# A minibinder against a DUF6314 protein from Euryhalocaulis

Target, a DUF6314 domain-containing protein or one domain of it: MSGGPYPVADLAAYLTGRWRLDRTMRDHRAGQTGTMTGVLEIAPDGESHAWRERAELAMGAYRGPAWRDYRLGFVTPRRAAVYFDDGRPFHELDLSDGFCRQRHDCPPDLYSGVFIAFGADRWQMRWRVRGPKKRLHIVTDLARDG

Starting minibinder, 65 residues: KKKLTPEEFAKLIRELYAKYPTIDEIVEKVREEAEINVSPEELRKLVRMFGGDDPDVYISLGAKR

The site lies mostly on the target's strands. Its Met25, Leu57, Met59 and Leu136 form a hydrophobic patch that meets the binder's third helix. The binder's long terminal loop runs past target Tyr111, Arg88 and Trp67, while its first two helices reach target Lys133.

All structures and binding effects described here come from computation, not measurement. Each variant is compared with the template, the best design up to that point. Mutations always refer to the binder.

## 1. I26V and M49L

With I26V and M49L, the modelled interface deteriorates. Ile26 rests against target Lys133, but the smaller valine makes no steady contact. Leu49 keeps methionine's contacts with target Met25 and Met59 but not Leu136. The binder also shifts, trading contacts elsewhere, so shorter reach is only a possible cause.

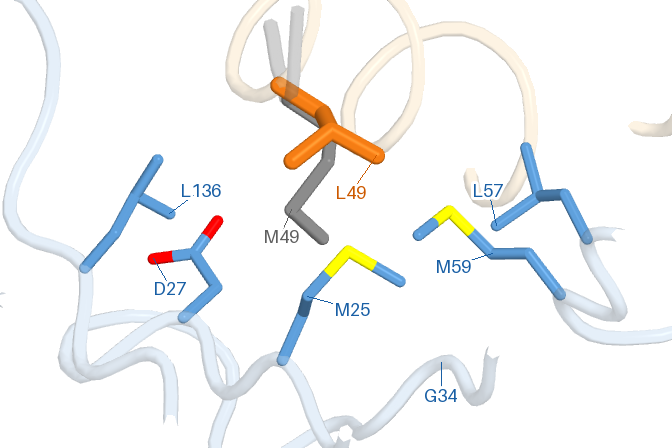
M49L near target Met25, Met59 and Leu136, with the old side chain gray, the new one orange and target residues blue. Throughout, dashed lines are the polar contacts of just the one model drawn; the text follows the consensus of the predictions, so the two can differ.

## 2. R14L and K64E

The variant carrying R14L and K64E scores far below the template. No reliable binding arrangement emerges. Leucine cannot replace Arg14's salt bridge to target Asp86, and both mutations make the binder more negative. Lys64 has no steady partner, so the salt bridge is the more visible loss, though not a proven cause.

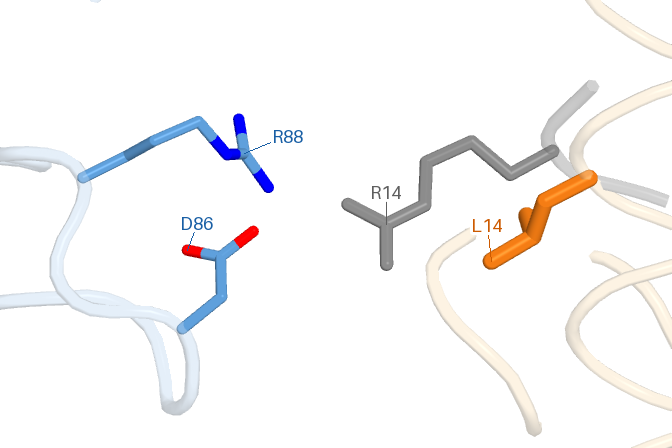
R14L, overlaid on the template's pose, with target Asp86 and Arg88.

## 3. Y20E and K64F

Together, Y20E and K64F are predicted to destabilize the complex greatly. The binder's placement becomes uncertain. In the template, Tyr20 forms a backbone hydrogen bond with target Lys133, and Lys64 has no lasting contact. These contacts do not explain the result, although the tyrosine ring may support the binder's own fold.

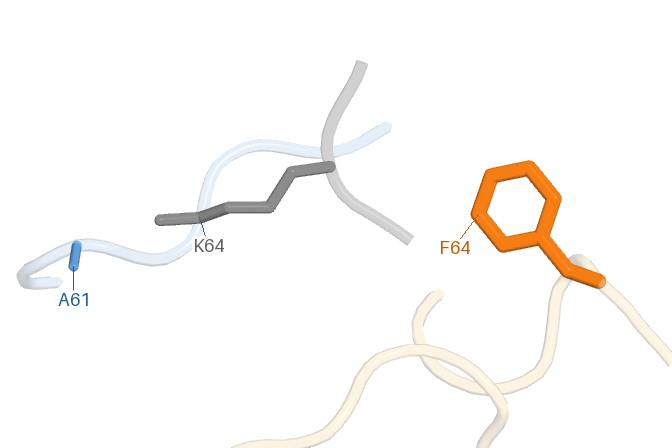
K64F, overlaid on the template's pose, near target Ala61.

## 4. Y17F and P55V

The combination of Y17F and P55V underperforms in silico. Phenylalanine lacks Tyr17's hydroxyl and loses the hydrogen bond to target Asp109, along with contact with Lys134. Val55 keeps proline's contact with target Phe90 and adds Phe84, but binder Asp53 loses its salt bridge to target Arg88. The polar losses plausibly outweigh the gains.

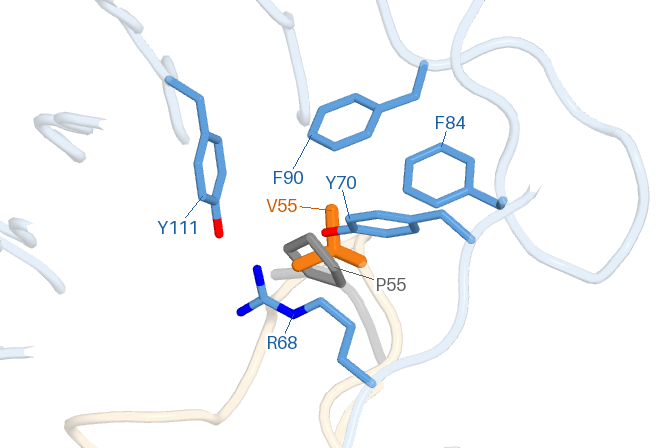
P55V among target Arg68, Tyr70, Phe84, Phe90 and Tyr111.

## 5. K45L, M49S, F50H and D53I

A variant with K45L, M49S, F50H and D53I is predicted to bind far worse. It finds no dependable position. Serine and histidine replace the nonpolar side chains covering target Met25, Leu57 and Met59. Isoleucine removes Asp53's pairing with target Arg88, and leucine replaces the lysine beside target Gln32. Several mismatches in polarity may be adding up.

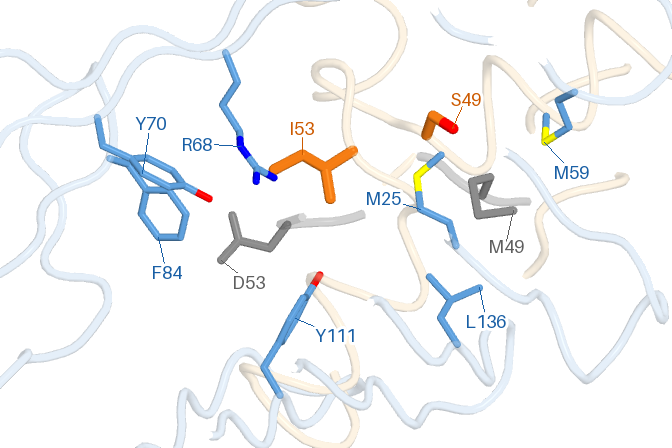
D53I and M49S, overlaid on the template's pose, with target Met25, Met59, Phe84, Tyr111 and Leu136.

## 6. D54G and D56H

With D54G and D56H, the modelled interface improves. Asp54's packing and backbone hydrogen bond with target Tyr111 give way to glancing contact, and His56, like the aspartate before it, only brushes the target. Elsewhere, binder Tyr17 gains target Pro108 and binder Tyr58 gains target Asp85. Shedding negative charge or freeing the backbone may let the loop settle. This variant becomes the template.

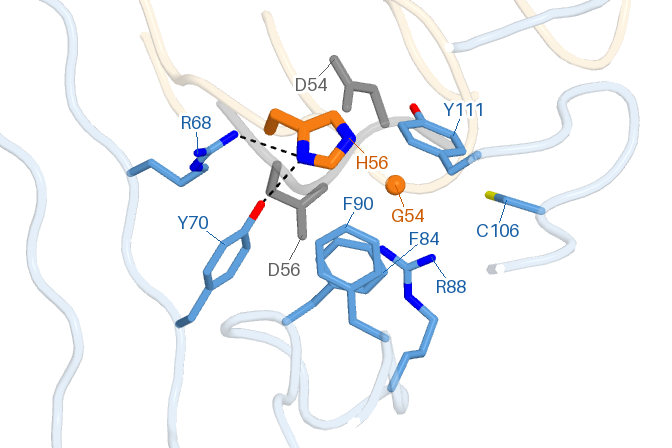
D56H and D54G, with the old binder overlaid on the new pose, near target Arg68, Phe84, Arg88 and Tyr111.

## 7. Y20K and F50Y

Pairing Y20K with F50Y gives a variant that scores far below the template. Its binding mode is unresolved. Phe50 lies against target Met25 and Leu57, where an added hydroxyl might be buried without a partner. Lysine also removes the ring at position 20, whose backbone hydrogen bond goes to target Lys133. Either change could be responsible.

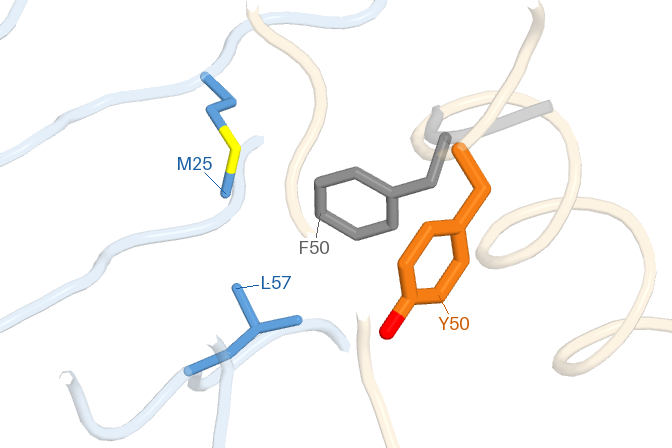
F50Y beside target Met25 and Leu57.

## 8. R14I, P21R, G52V and S60K

The mutations R14I, P21R, G52V and S60K are predicted to destabilize the complex severely. No convincing pose remains. Arg14 now merely sits near the like-charged target Arg88, Pro21 and Gly52 graze target Lys133 and Lys134, and Ser60 has a backbone hydrogen bond with target Tyr62. With so little direct contact at stake, replacing proline and glycine may instead disturb the loops' shapes.

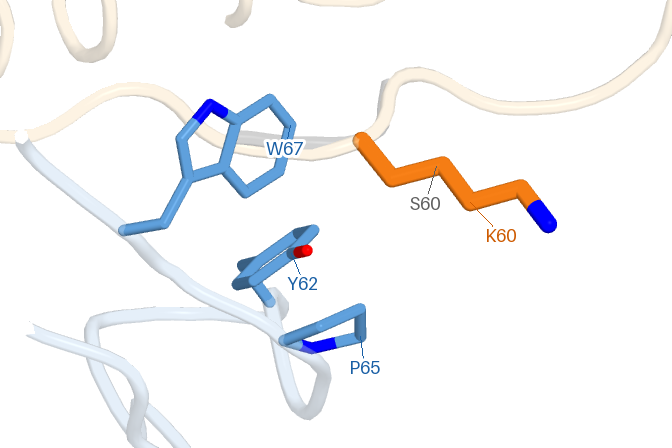
S60K near target Tyr62, Pro65 and Trp67.

## 9. P6G and E42S

Introducing P6G and E42S yields a design predicted to bind worse. Pro6 lies against target Trp67, which glycine scarcely reaches. Glu42 contacts target Ala61, whereas serine only skims Tyr62. Both smaller residues give up contact and may also weaken their helices. A new contact between binder Pro55 and target Phe90 apparently does not compensate.

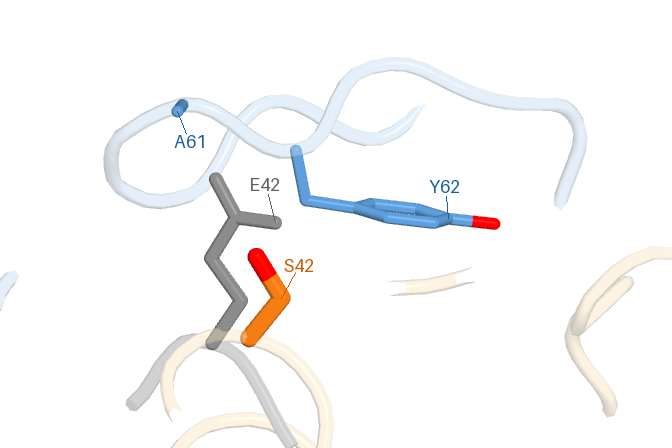
E42S beside target Ala61 and Tyr62.

## 10. E7K, M49I, P55G and A63R

The variant with E7K, M49I, P55G and A63R outperforms the template in silico. Ile49 retains methionine's contacts with target Met25, Met59 and Leu136, and adds Asp27 and a backbone hydrogen bond with Lys134. Lys7, Gly55 and Arg63 make no steady contact, much like their predecessors. Binder Asp53 gains target Phe84 and a hydrogen bond to His104. Isoleucine's fit and a looser loop are both plausible contributors, and all four mutations are carried forward.

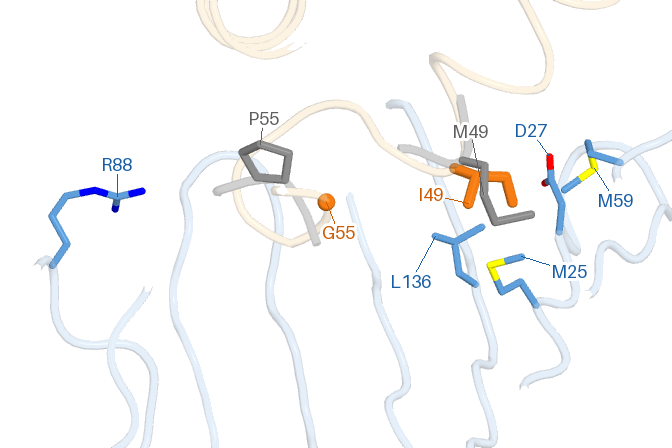
M49I and P55G with target Met25, Asp27, Met59, Arg88 and Leu136.

## 11. H56R and R65I

With H56R and R65I, the modelled interface is essentially unchanged. In this template, His56 lies against target Phe84 and hydrogen-bonds to Arg88. Arginine keeps the Phe84 contact and forms a salt bridge with target Asp86, but brings positive charge close to Arg88. Ile65, replacing an unengaged arginine, meets target Ala61, Tyr62 and Arg63. Gains and losses seem to cancel, and the template stays.

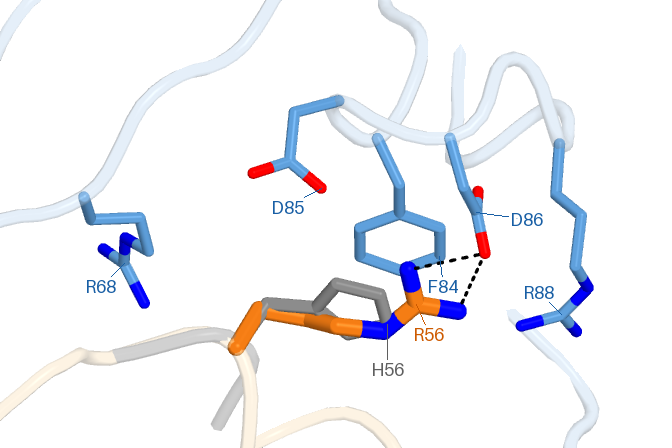
H56R near target Phe84, Asp86 and Arg88.

## 12. P6W, T22W, H56Q and R65W

Combining P6W, T22W, H56Q and R65W is predicted to make binding far worse. The binder cannot be placed with confidence. Bulky tryptophans replace the proline against target Trp67, a threonine grazing target Lys133 and a free terminal arginine. Glutamine removes the histidine ring beside target Phe84. Crowding is conceivable, but the causes cannot be separated.

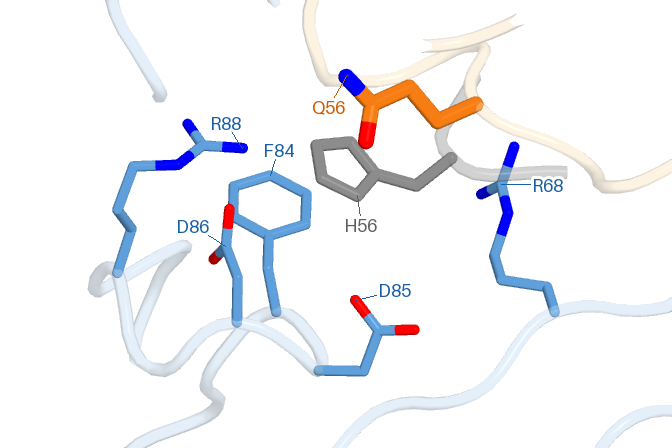
H56Q near target Phe84, Asp85, Asp86 and Arg88.

## 13. D53G and I59D

Under D53G and I59D, the modelled interface deteriorates sharply. Glycine gives up Asp53's salt bridge to target Arg88, hydrogen bond to His104 and packing with Phe84 and Cys106, making a backbone hydrogen bond with Tyr111 instead. Asp59 abandons isoleucine's contacts with target Leu57 and Ala66 for Tyr62 and Pro65. Binder His56 also changes partners, suggesting that the loop rearranges after losing both a polar and a hydrophobic anchor.

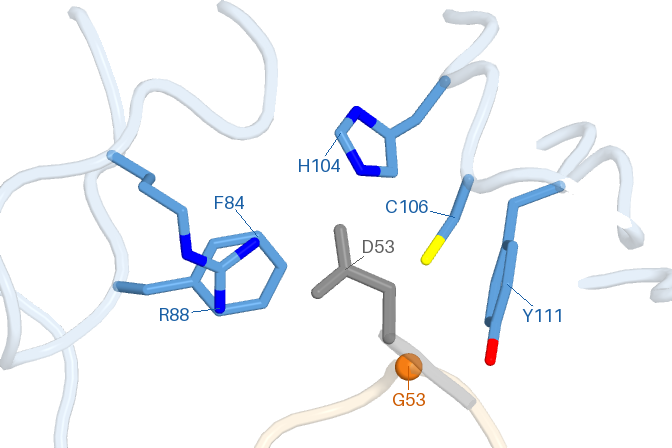
D53G among target Phe84, Arg88, His104, Cys106 and Tyr111.

## 14. I26A and G51R

The variant bearing I26A and G51R underperforms by a wide margin in silico. The binder adopts a different pose. Alanine, like valine earlier, loses Ile26's contact with target Lys133. Arg51 preserves glycine's backbone hydrogen bond with target Lys134, but a long, positive side chain may suit this tight, lysine-flanked loop poorly.

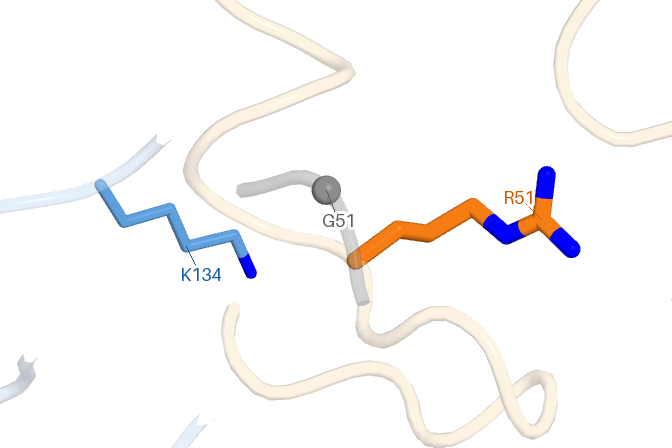
G51R beside target Lys134.

## 15. H56L and Y58I

With H56L and Y58I, the design scores below the template. Leucine cannot form His56's hydrogen bond to target Arg88 and only brushes Phe84. Ile58 keeps tyrosine's packing and main-chain pairing with target Trp67, but loses the contact and hydrogen bond with Asp85. This polar rim appears to favor side chains that can hydrogen-bond.

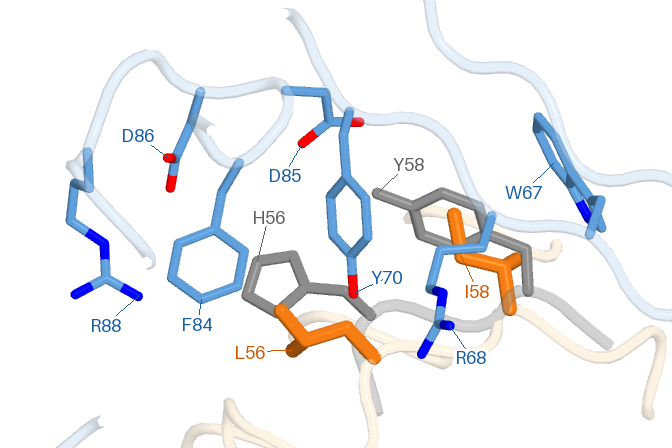
H56L and Y58I with target Trp67, Phe84, Asp85 and Arg88.

## 16. V57I and S60D

The pair V57I and S60D is predicted to stabilize the complex. Ile57 keeps valine's contact with target Arg68 and, with its extra carbon, also reaches Met36. Asp60 loses serine's backbone hydrogen bond with target Tyr62 and touches it only lightly. Fuller hydrophobic packing is the likelier benefit, though it is not tested alone. Both mutations enter the template.

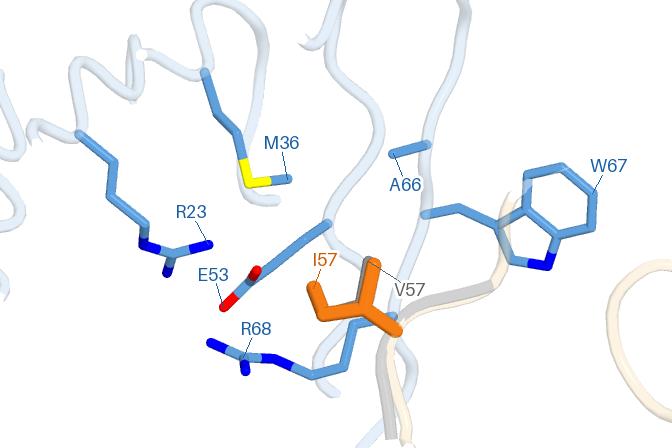
V57I near target Met36, Trp67 and Arg68.

## 17. Y20D, G51Q, H56Q and I59W

A variant combining Y20D, G51Q, H56Q and I59W scores far below the template. No trustworthy complex emerges. The first two mutations alter residues making backbone hydrogen bonds with target Lys133 and Lys134. Gln56 removes the ring beside target Phe84, and tryptophan may be too large for Ile59's place against target Leu57 and Tyr62.

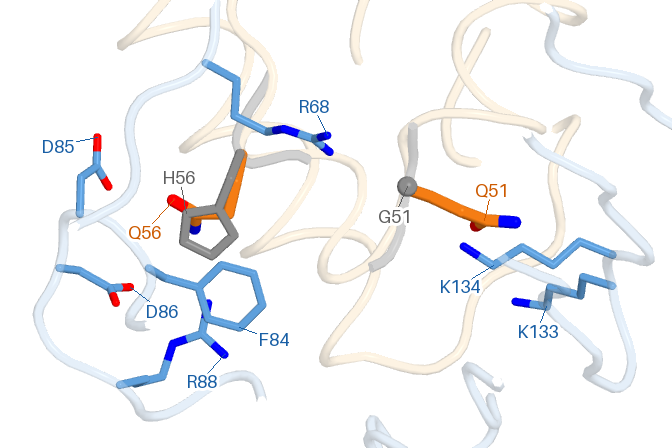
H56Q and G51Q with target Phe84, Arg88, Lys133 and Lys134.

## The resulting design

Variant 16 is the best overall: KKKLTPKEFAKLIRELYAKYPTIDEIVEKVREEAEINVSPEELRKLVRIFGGDGGHIYIDLGRKR

It carries E7K, M49I, D54G, P55G, D56H, V57I, S60D and A63R. It is predicted to bind far better than the starting design, with a confidently modelled interface.

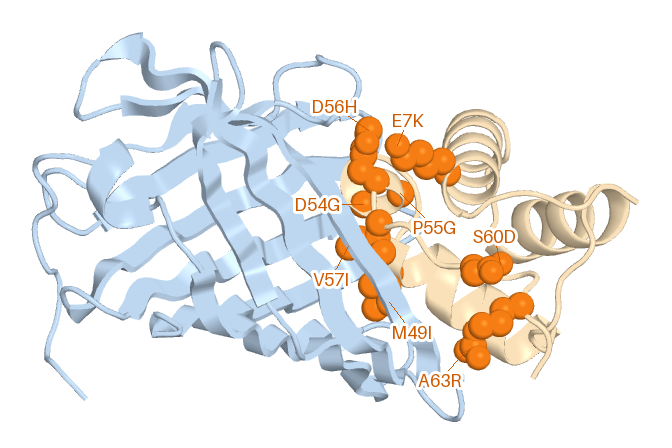
The final complex, with the target pale blue, the binder pale orange and the side chains that differ from the start as orange spheres.

## What the target wants

Every variant changes several residues, so preferences at single positions remain inferences. The predictions favor nonpolar cover for the target's hydrophobic patch: binder Leu46, Ile49, Phe50 and Ile59 over target Met25, Leu57, Met59 and Leu136, with binder Ile57 reaching target Met36.

Around this patch, they favor matched polar groups. Binder Asp53 pairs with target Arg88 and His104, binder Tyr17 with target Asp109, and binder Arg48 with target Asp27. Binder Tyr58 hydrogen-bonds to target Asp85 while its main chain pairs with Trp67. Position 56 accommodates histidine or arginine against target Phe84.

The best models also retain binder Pro6 against target Trp67, Tyr20 and Ile26 at target Lys133, and Gly51 at target Lys134, and they accept glycine at 54 and 55. The predictions argue against polar groups on the hydrophobic patch, shortening Ile26, removing hydrogen-bonding groups at 17, 53 or 58, and replacing Tyr20 with a charged residue or Gly51 with a large one.